Engineer: The target is a DUF1579 domain-containing protein from Bacteroidota, and the chain shown may be one domain of it.
Target sequence: MKRLLLMTCVSFMATLNLFAQNEGLKKIDFFIGEWELTTKASRPDGSVMMGKARTKAYYILDQSAIQDDFFALDANDKIVFRGTSIRSFNRQSGKYQIVWVMPGMTGITDISGVMSNGKLVTTGKGYDGNGEFLERFEYYNIEPNSYSFKMDRSYDGGKTWLVNFSSFEAKKVK
Starting binder, a 66-residue minibinder: DFPDEEYEILIEMTNKELYEMMDEVEEAQANLGDDDSPYTEEELSNLHVLIMQLLMFPSHPPGQPQ

Backbone model:
Amino acid sequence: MKRLLLMTCVSFMATLNLFAQNEGLKKIDFFIGEWELTTKASRPDGSVMMGKARTKAYYILDQSAIQDDFFALDANDKIVFRGTSIRSFNRQSGKYQIVWVMPGMTGITDISGVMSNGKLVTTGKGYDGNGEFLERFEYYNIEPNSYSFKMDRSYDGGKTWLVNFSSFEAKKVK
Amino acid sequence: DFPDEEYEILIEMTNKELYEMMDEVEEAQANLGDDDSPYTEEELSNLHVLIMQLLMFPSHPPGQPQ
Repeated sequence: MKRLLLMTCVSFMATLNLFAQNEGLKKIDFFIGEWELTTKASRPDGSVMMGKARTKAYYILDQSAIQDDFFALDANDKIVFRGTSIRSFNRQSGKYQIVWVMPGMTGITDISGVMSNGKLVTTGKGYDGNGEFLERFEYYNIEPNSYSFKMDRSYDGGKTWLVNFSSFEAKKVK
Repeated sequence: DFPDEEYEILIEMTNKELYEMMDEVEEAQANLGDDDSPYTEEELSNLHVLIMQLLMFPSHPPGQPQ
């Protein structure tokens, strides 16, 4: 009796955990597929730098996470830079967790987010040559074949924000 | 070898330094027709992409400061 009851409890909890993971992760499955990105970054003088990238996102670990591979491209579509993110749903916090990895990192970045009003809103901390910063991202205008991204950055603990520090428009390939 | 020496230098630069380097890269790109240019088109294109990437995506990371 104890062994049978224990096995029933373990099966039930495992089923609930898989259900919660799958439902949370499905809400951000708009990333799945191959995308061409038109990227922008603002200079201090107000001029805009333009770039090009491609992403490929797919389920991994039996649909327990989404891997999103990023490829920065030159004008001839040559890959010049690569990075990868892994996105998962944390059932205990009710938030998405995003890890970004790129060459030359001495640690792993950590970003968390929620779906809010049809937008994926994420926040994190980072470090660059100017020091520690806060960042907030928004993935918005999410449609089957397009979405928009913008990022704001703060170097003063969130008192002021560099709005639209960078952005991109994504279009699905083919 | 990866990451290459130029990349390792770029990831430690301030945004001011990256903007200044981007200005130099763009000027050198405009002068590619000159016989004494020290750079190839490919070298400048690669630098342009790398600098822009390090400015644009938030994880010019270190997850841990140097």
The structures are computer models, and every effect on binding is a calculated judgement of the interface, not a measurement. Would the Y19A + E42I + L55Q variant be a stronger or a weaker candidate for binding the target? Position 19 is on the binder's helix 2; 42 and 55 are on helix 3.

Analyst: Much weaker, by prediction, so the parent sequence stays. There, Y19's side chain hydrogen-bonds to the backbone of the target's S42 and rests against its R43, P44 and M49. E42 forms a salt bridge with the target's K78, and L55 sits against M49. The variant's pose is too uncertain to read, so its new contacts are unknown. One plausible reason is that alanine is too small to replace tyrosine, but the three substitutions can't be separated.

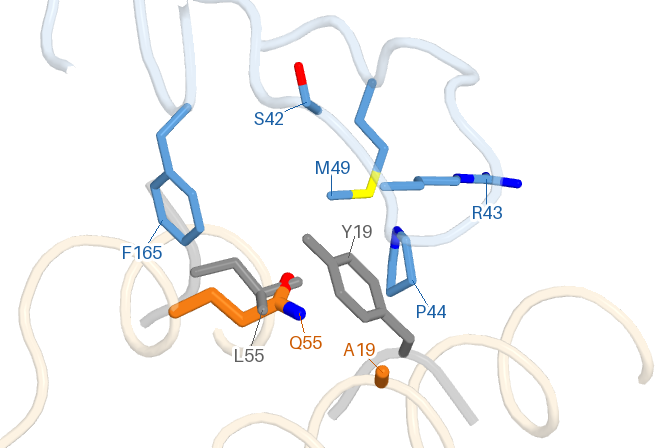
Y19A and L55Q, with the old side chains in gray, the new ones in orange and the target's S42, R43, P44, M49 and F165 in blue. Only one of the repeated predictions is pictured each time, with dashes for its possible hydrogen bonds; the text goes by what most predictions agree on, which may be fewer bonds.

Engineer: Does Y7F + T14N + Y19E make this binder stickier to the target? Y7 is on helix 1, and T14 is in the loop just before helix 2.

Analyst: No, the prediction is far less sticky, and the parent sequence is kept. Y7 lies against the target's F81 and P103, and its side chain hydrogen-bonds to P103's backbone. T14 rests on the target's G129, and Y19 has the contacts already described. Again the model can't place the variant reliably. Phenylalanine has no hydroxyl, so F7 probably gives up the bond to P103. How much T14N or Y19E contributes is unknown.

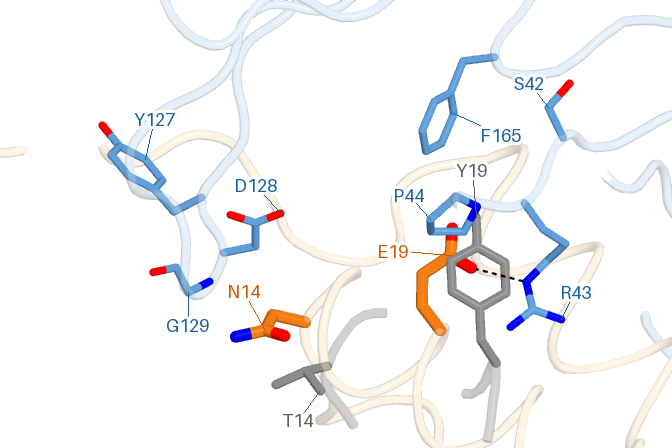
Y19E and T14N, with the target's S42, R43, P44, Y127, D128, G129 and F165.

Engineer: What happens to binding of the target when the binder carries P65F, in the tail near the end of the chain?

Analyst: Binding is predicted to stay about level, so the parent sequence remains as it was. P65 sits against the target's Y127, while F65 rests on the neighboring D128 and G129 instead. Elsewhere, L55's backbone gains a hydrogen bond to the target's R153, and F2 loses its contact with P103. The likely reading is a trade of one modest set of contacts for another.

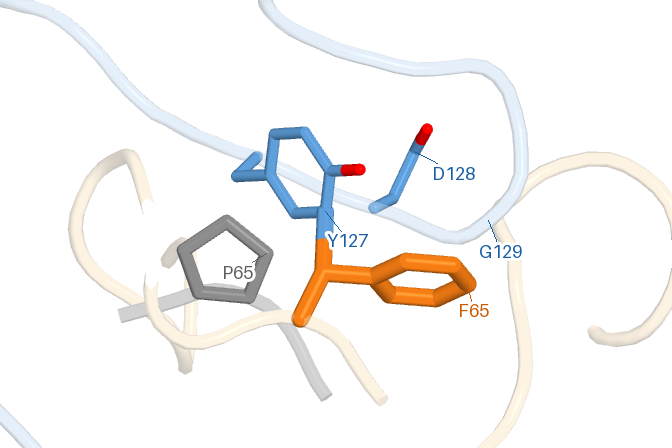
P65F, with the target's Y127, D128 and G129.

Engineer: True or false: the Y7W + N15S + M52S variant would outperform the parent sequence in binding the target. N15 is on helix 2 and M52 on helix 3.

Analyst: False; it is predicted to underperform, and the parent sequence stays. Besides Y7's contacts, the parent has N15 hydrogen-bonding to the target's D128 and Y155. M52 spreads over the target's T39, K40, A41, M49, M50 and G51. No dependable pose shows what replaces these. Serine is small and polar, so S52 probably can't cover the surface that methionine covers, though the other two substitutions may share the blame.

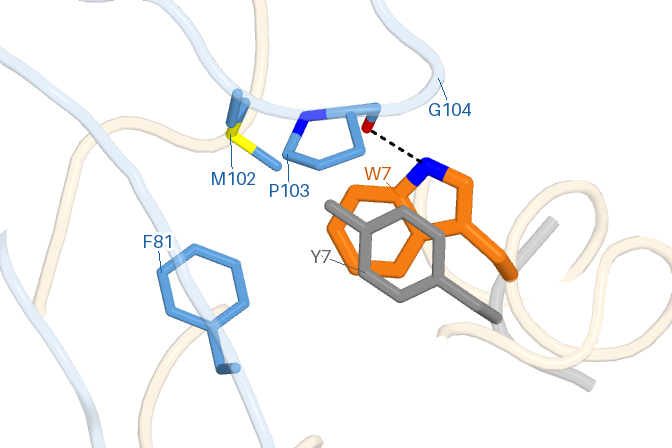
Y7W, with the target's F81, M102, P103 and G104.

Engineer: Would the L55K + S59G + P62K variant be a stronger or a weaker candidate? S59 and P62 lie in the loop after helix 3.

Analyst: Much weaker, it is predicted, and the parent sequence is unchanged. L55 sits against the target's M49, whereas S59 and P62 make only light contact, with M102 and Y127 respectively. The variant's own contacts can't be trusted. Lysine would bring a positive charge to a spot where leucine meets a nonpolar side chain, which may be the main cost, but nothing here isolates it.

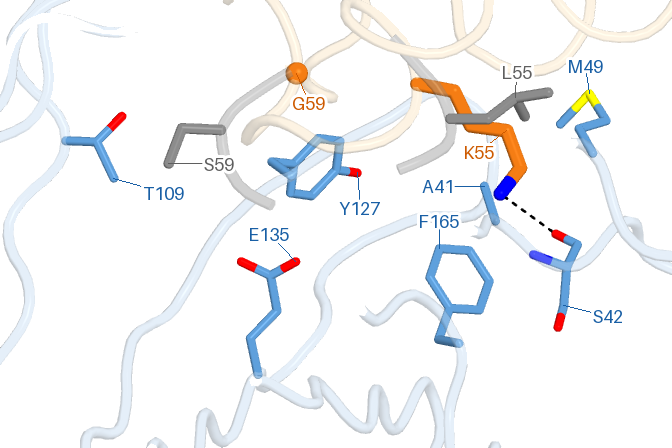
L55K and S59G, with the target's A41, S42, M49, T109, Y127, E135 and F165.

Engineer: Is the binder stickier with S45N + P58V + Q64Y? S45 is on helix 3; P58 and Q64 are in the loop and tail after it.

Analyst: No, far less sticky in the prediction, so the parent sequence carries on. P58 rests against the target's F133 and E135. S45 just grazes D74 and A75, and Q64 grazes T106. With no reliable pose for the variant, the contacts don't explain so large a drop, especially as valine is nonpolar, like proline.

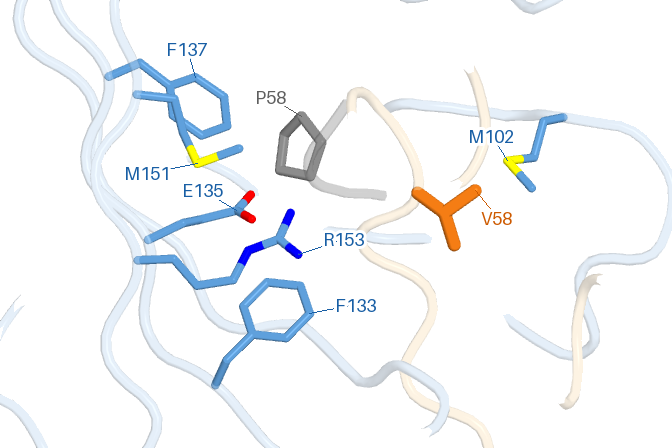
P58V, with the variant laid onto the earlier design's pose and the target's M102, F133, E135, F137, M151 and R153.

Engineer: What happens to binding when the binder carries D23F + E26R + M52A? D23 and E26 are both on helix 2.

Analyst: Binding probably deteriorates, and by a large margin, so the parent sequence stays. D23 and E26 each form a salt bridge with the target's R43, and M52 covers the stretch around M49 to G51 along with T39 to A41. The variant can't be placed with confidence. Phenylalanine has no charge and arginine has the same charge as R43, so both salt bridges are probably lost together. The shorter A52 may also matter.

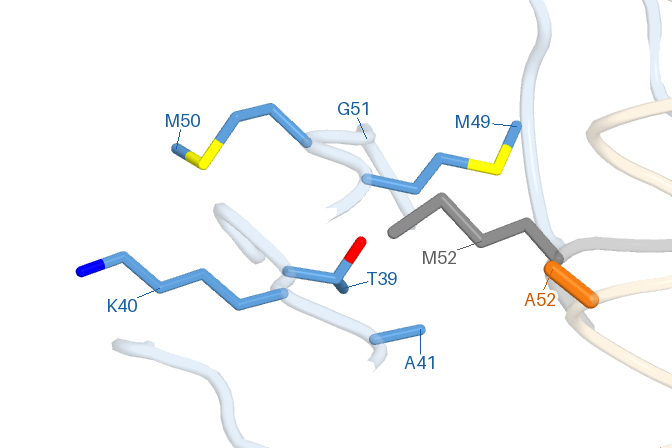
M52A, with the target's T39, K40, A41, M49, M50 and G51.

Engineer: True or false: the Y19M variant would outperform the parent sequence.

Analyst: False; it is predicted to do worse, and the parent sequence is retained. This is a single substitution, so the result belongs to position 19. M19 still touches the target's M49 but loses the hydrogen bond to S42's backbone and the contacts with R43 and P44. L55 also comes away from M49. Methionine can't make tyrosine's hydroxyl bond, which probably accounts for part of the loss.

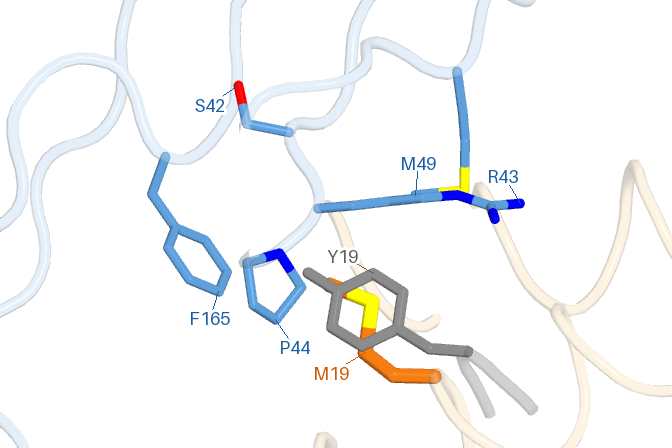
Y19M, with the target's S42, R43, P44, M49 and F165.

Engineer: Would the E26Y + S45V + P58G variant be a stronger or a weaker candidate for binding the target?

Analyst: Neither; the prediction puts the two about equal, and the parent sequence stays. Y26 loses the salt bridge and only brushes the target's R43 and M49. V45 now rests on D74, while G58 keeps just light contacts around F133 and Y127. N15 moves its hydrogen bond from D128 to N130, and F2 leaves P103. In return, L55's backbone bonds to R153, and the backbones of S59 and the target's Y127 pair up. These gains and losses may roughly cancel.

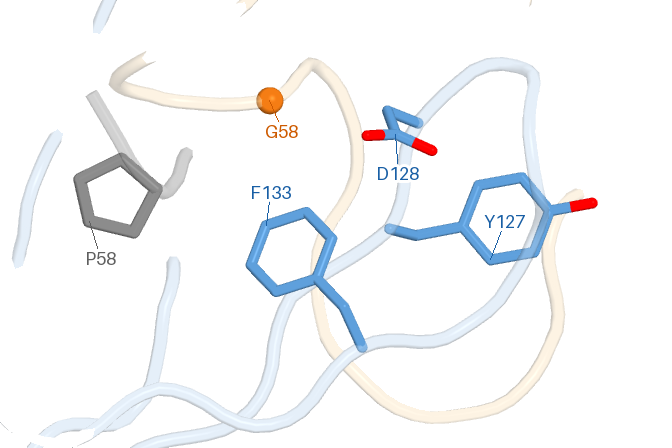
P58G, with the old binder laid onto the new pose and the target's Y127, D128 and F133.

Engineer: Does M22W, on helix 2, make this binder stickier to the target?

Analyst: Yes, stickier, according to the prediction, so W22 is carried forward in a new parent sequence. Both M22 and W22 sit against the target's M49. Tryptophan's larger aromatic surface may cover it better, though the contact list alone doesn't show this. Around it, S45 gains a hydrogen bond to D74, L55's backbone gains one to R153, and N15 switches from D128 to N130. E26 loses its salt bridge with R43, so the improvement comes despite one clear loss.

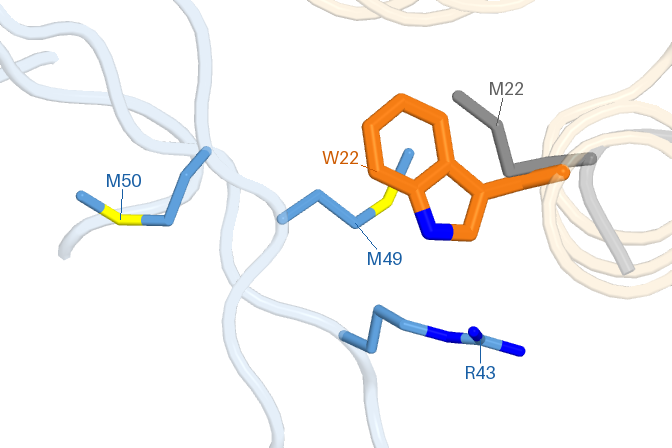
M22W, with the target's R43, M49 and M50.

Engineer: What happens to binding when that parent takes W22M + S45D + N46H? The first restores the original residue; the other two are on helix 3.

Analyst: Binding is predicted to improve again, so M22, D45 and H46 all go into the new parent sequence. M22 still meets M49, and H46 rests on the target's V80, as N46 does. D45 sits close to D74, which has the same charge, but its side chain also hydrogen-bonds to A75's backbone, and that may offset the repulsion. F2 gains contact with V80 and R82, and N15 returns from N130 to D128, while Y19 loses M49. The gain belongs to the set. It doesn't show that methionine beats tryptophan at position 22.

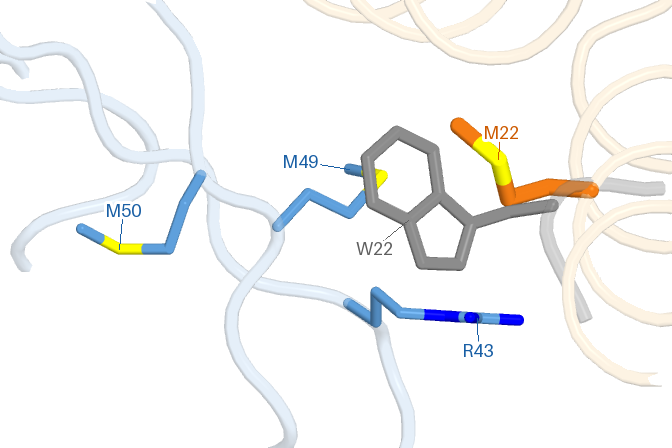
W22M, with the target's R43, M49 and M50.

Engineer: True or false: the M22N + L55F + P58Q variant would outperform the parent sequence.

Analyst: False; it is predicted to fall far short, and the parent sequence stands. The whole pose shifts. N22 only skims R43 and M49, and F55 loses both M49 and the backbone bond to R153. P58's contacts with the target's W100, T109 and F133 give way to Q58 resting on M102. D23 also loses its salt bridge with R43, N15 leaves N130 and V49 leaves A72, while H48 gains M49. Polar asparagine is probably a poor partner for M49, but the shift blurs each substitution's share.

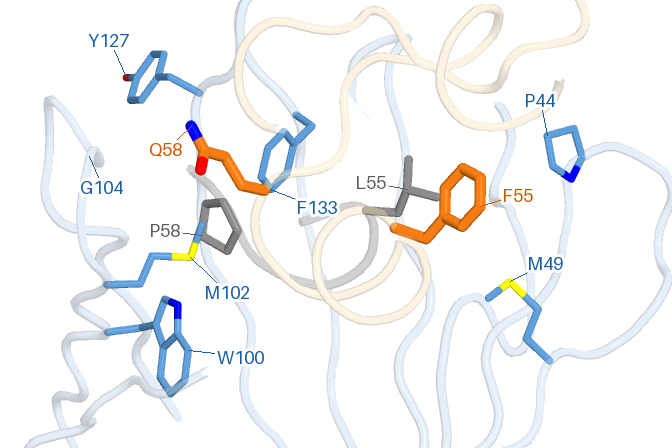
P58Q and L55F, with the target's P44, M49, W100, M102, G104, Y127 and F133.

Engineer: Would the P3I + T14N + S59P variant be stronger or weaker? P3 is in the loop before helix 1.

Analyst: Weaker, it is predicted, so the parent sequence is kept. I3 still rests on P103, and N14 still only skims G129. P59 sits against M102, and its backbone hydrogen-bonds to T106. Nearby, P58 reaches D128, P61 reaches I108, and H60's backbone pairs with Y127's. Against that, F2 loses V80, Q53 loses A72 and F57 loses F70. Those lost contacts with nonpolar side chains may outweigh the new ones in the loop.

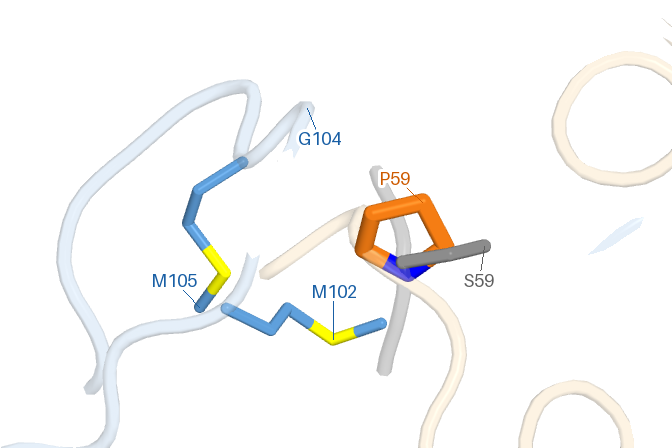
S59P, with the target's M102, G104 and M105.

Engineer: Does F2H + K16Y + L50F make the binder stickier? F2 is near the start of the chain, K16 is on helix 2 and L50 is on helix 3.

Analyst: No, far less sticky by prediction, and the parent sequence is unchanged. F2 lies against the target's V80, F81, R82 and P103. L50 also rests on V80, while K16 barely reaches N130. The variant has no pose worth interpreting. Histidine is more polar than phenylalanine and probably suits that largely nonpolar patch less well, but the other substitutions could contribute.

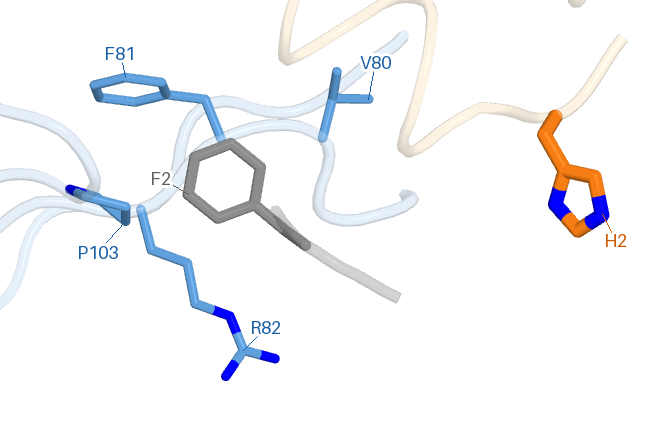
F2H, with the variant laid onto the earlier design's pose and the target's V80, F81, R82 and P103.

Engineer: What happens to binding of the target when the binder carries N15T?

Analyst: Binding probably deteriorates, so N15 stays in the parent sequence. T15 keeps the hydrogen bond to D128 but no longer rests against D128 and N130, perhaps because threonine is smaller and lacks the amide. T14 gains G129, and Y19 regains its bond to S42's backbone. E42 is no longer crowded by the like-charged D74, yet M56 loses A41 and its backbone bond to R153. As a single substitution, this points to asparagine at position 15.

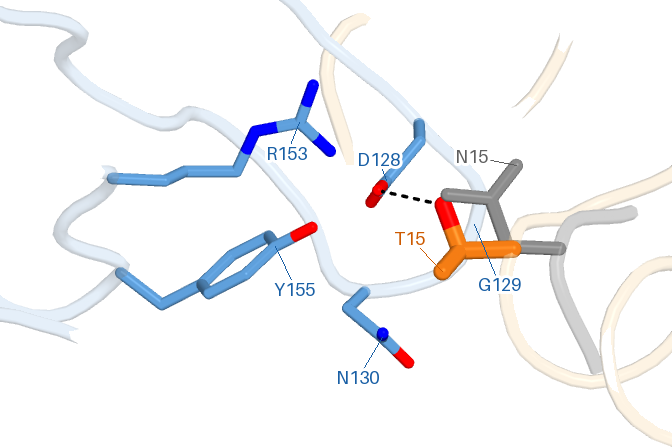
N15T, with the target's D128, G129, N130, R153 and Y155.

Engineer: True or false: the Y19L + H46L + Q53V variant would outperform the parent sequence. Q53 is on helix 3.

Analyst: False; the prediction has it underperforming, and the parent sequence remains. L19 swaps R43 for M49 while keeping P44. L46 stays on V80, and V53 keeps F81 but loses A72. T14, V49 and M56 gain contacts with G129, L73 and T39. At the front of the binder, though, F2 loses V80 and R82, and P3 loses P103. That loosening is a possible reason, but the set can't be divided.

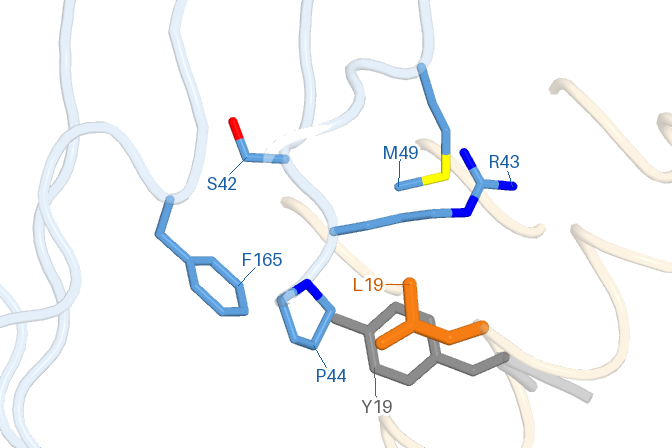
Y19L, with the target's S42, R43, P44, M49 and F165.

Engineer: Would the Q53Y + L55M + M56E variant be a stronger or a weaker candidate? All three positions are on helix 3.

Analyst: Weaker, on the prediction, and the parent sequence stays. Y53 keeps A72 and F81 and adds F70. E56 exchanges A41 for M151, gains a hydrogen bond to the target's S166 and keeps its backbone bond to R153. M55, however, just grazes R43 and R153, losing M49 and its own backbone bond. H48 and V49 gain M49 and L50 gains F81, while M22 leaves M49, N15 leaves N130 and P3 leaves P103. The broad reshuffling probably costs more than the added contacts return.

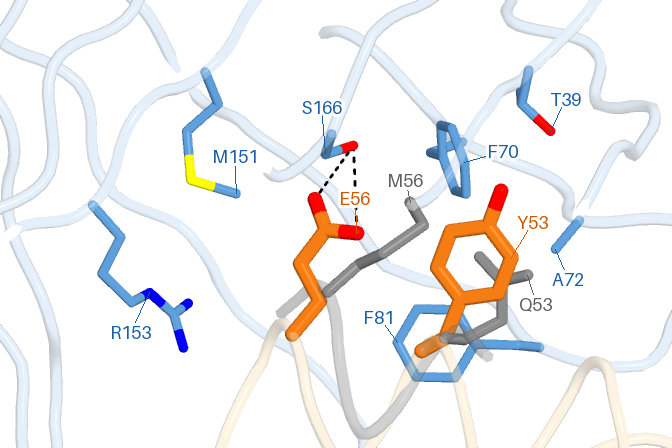
M56E and Q53Y, with the target's T39, F70, A72, F81, M151, R153 and S166.

Engineer: Does F2E + D45E + Q53L make this binder stickier to the target?

Analyst: No, it is predicted to be far less sticky, so the parent sequence is retained. E2 has no steady contact with the target, likely because a charged side chain is a poor match for the nonpolar patch that F2 covers. E45 keeps the hydrogen bond to A75's backbone but no longer lies against D74. L53 keeps F81 and loses A72. P3 and M52 also give up P103 and G51, while T14, Y19 and V49 gain G129, M49 and L73. F2E looks like the clearest fault, though it isn't tested alone.

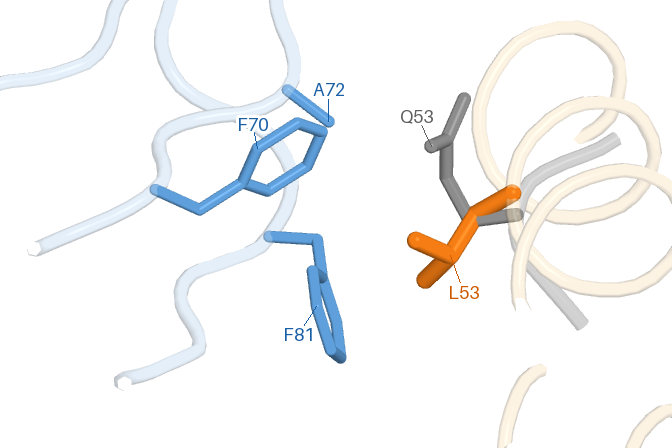
Q53L, with the target's F70, A72 and F81.

Engineer: What happens to binding when the binder carries Y19E + H48Y + Q53A? H48 is on helix 3.

Analyst: Binding probably improves, and all three substitutions enter the parent sequence. E19 forms a salt bridge with the target's R43, its backbone also hydrogen-bonds to R43, and it still rests on P44. H48 only skims M49 and M50, while Y48 sits against M49 and hydrogen-bonds to M50's backbone. A53 keeps F81 but gives up A72. The opposite charges of E19 and R43 offer a plausible reason, alongside Y48's new bond. Y19E also appears in the poor Y7F + T14N + Y19E variant, so its benefit may depend on its companions.

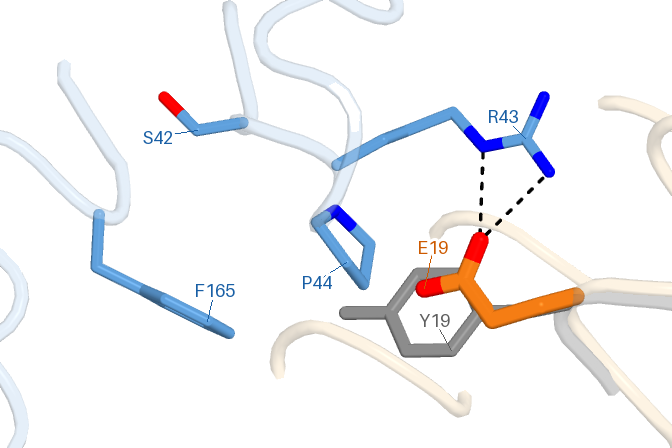
Y19E, with the target's S42, R43, P44 and F165.

Engineer: Which sequence is the overall best?

Analyst: It is this last parent, which differs from the starting binder by Y19E, S45D, N46H, H48Y and Q53A and is predicted to bind far better.
Final binder: DFPDEEYEILIEMTNKELEEMMDEVEEAQANLGDDDSPYTEEELDHLYVLIMALLMFPSHPPGQPQ

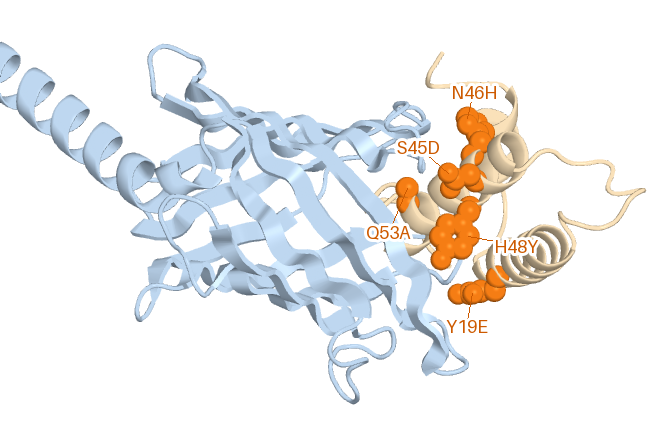
The whole final complex, with the target in pale blue, the binder in pale orange and the side chains that differ from the start as orange spheres.

Engineer: What does this target want from a binder?

Analyst: The predictions favor nonpolar side chains against its nonpolar surface. F2 covers V80, F81 and P103, and M52 covers the M49 to G51 stretch; polar or shorter replacements there appear only in losing sets. L55 belongs against M49, since glutamine, lysine, phenylalanine and methionine all come in losing sets. Position 22 also wants a large nonpolar residue: tryptophan helps alone, and methionine serves in the final design.

The target's R43 favors acidic partners, supplied by D23, E26 and E19 in the final design. Losing E26's salt bridge isn't always costly, so no single one looks essential. Y7 is best kept for its fit against F81 and its bond to P103, as both phenylalanine and tryptophan occur in losing sets. N15 has firmer support, because threonine alone weakens the prediction.

Other positions need more caution. Aspartate at 45 fits the final design despite the nearby D74, but the longer glutamate appears in a losing set. At 53, alanine works in the final set, while valine, leucine and tyrosine come in losing ones. Y48 looks useful for its bond to M50's backbone. P58 seems worth keeping, although glycine in one set is about neutral. What to avoid, then, is polarity or charge on the nonpolar patches, positive charge facing R43, and trimming the large side chains that cover M49 and its neighbors.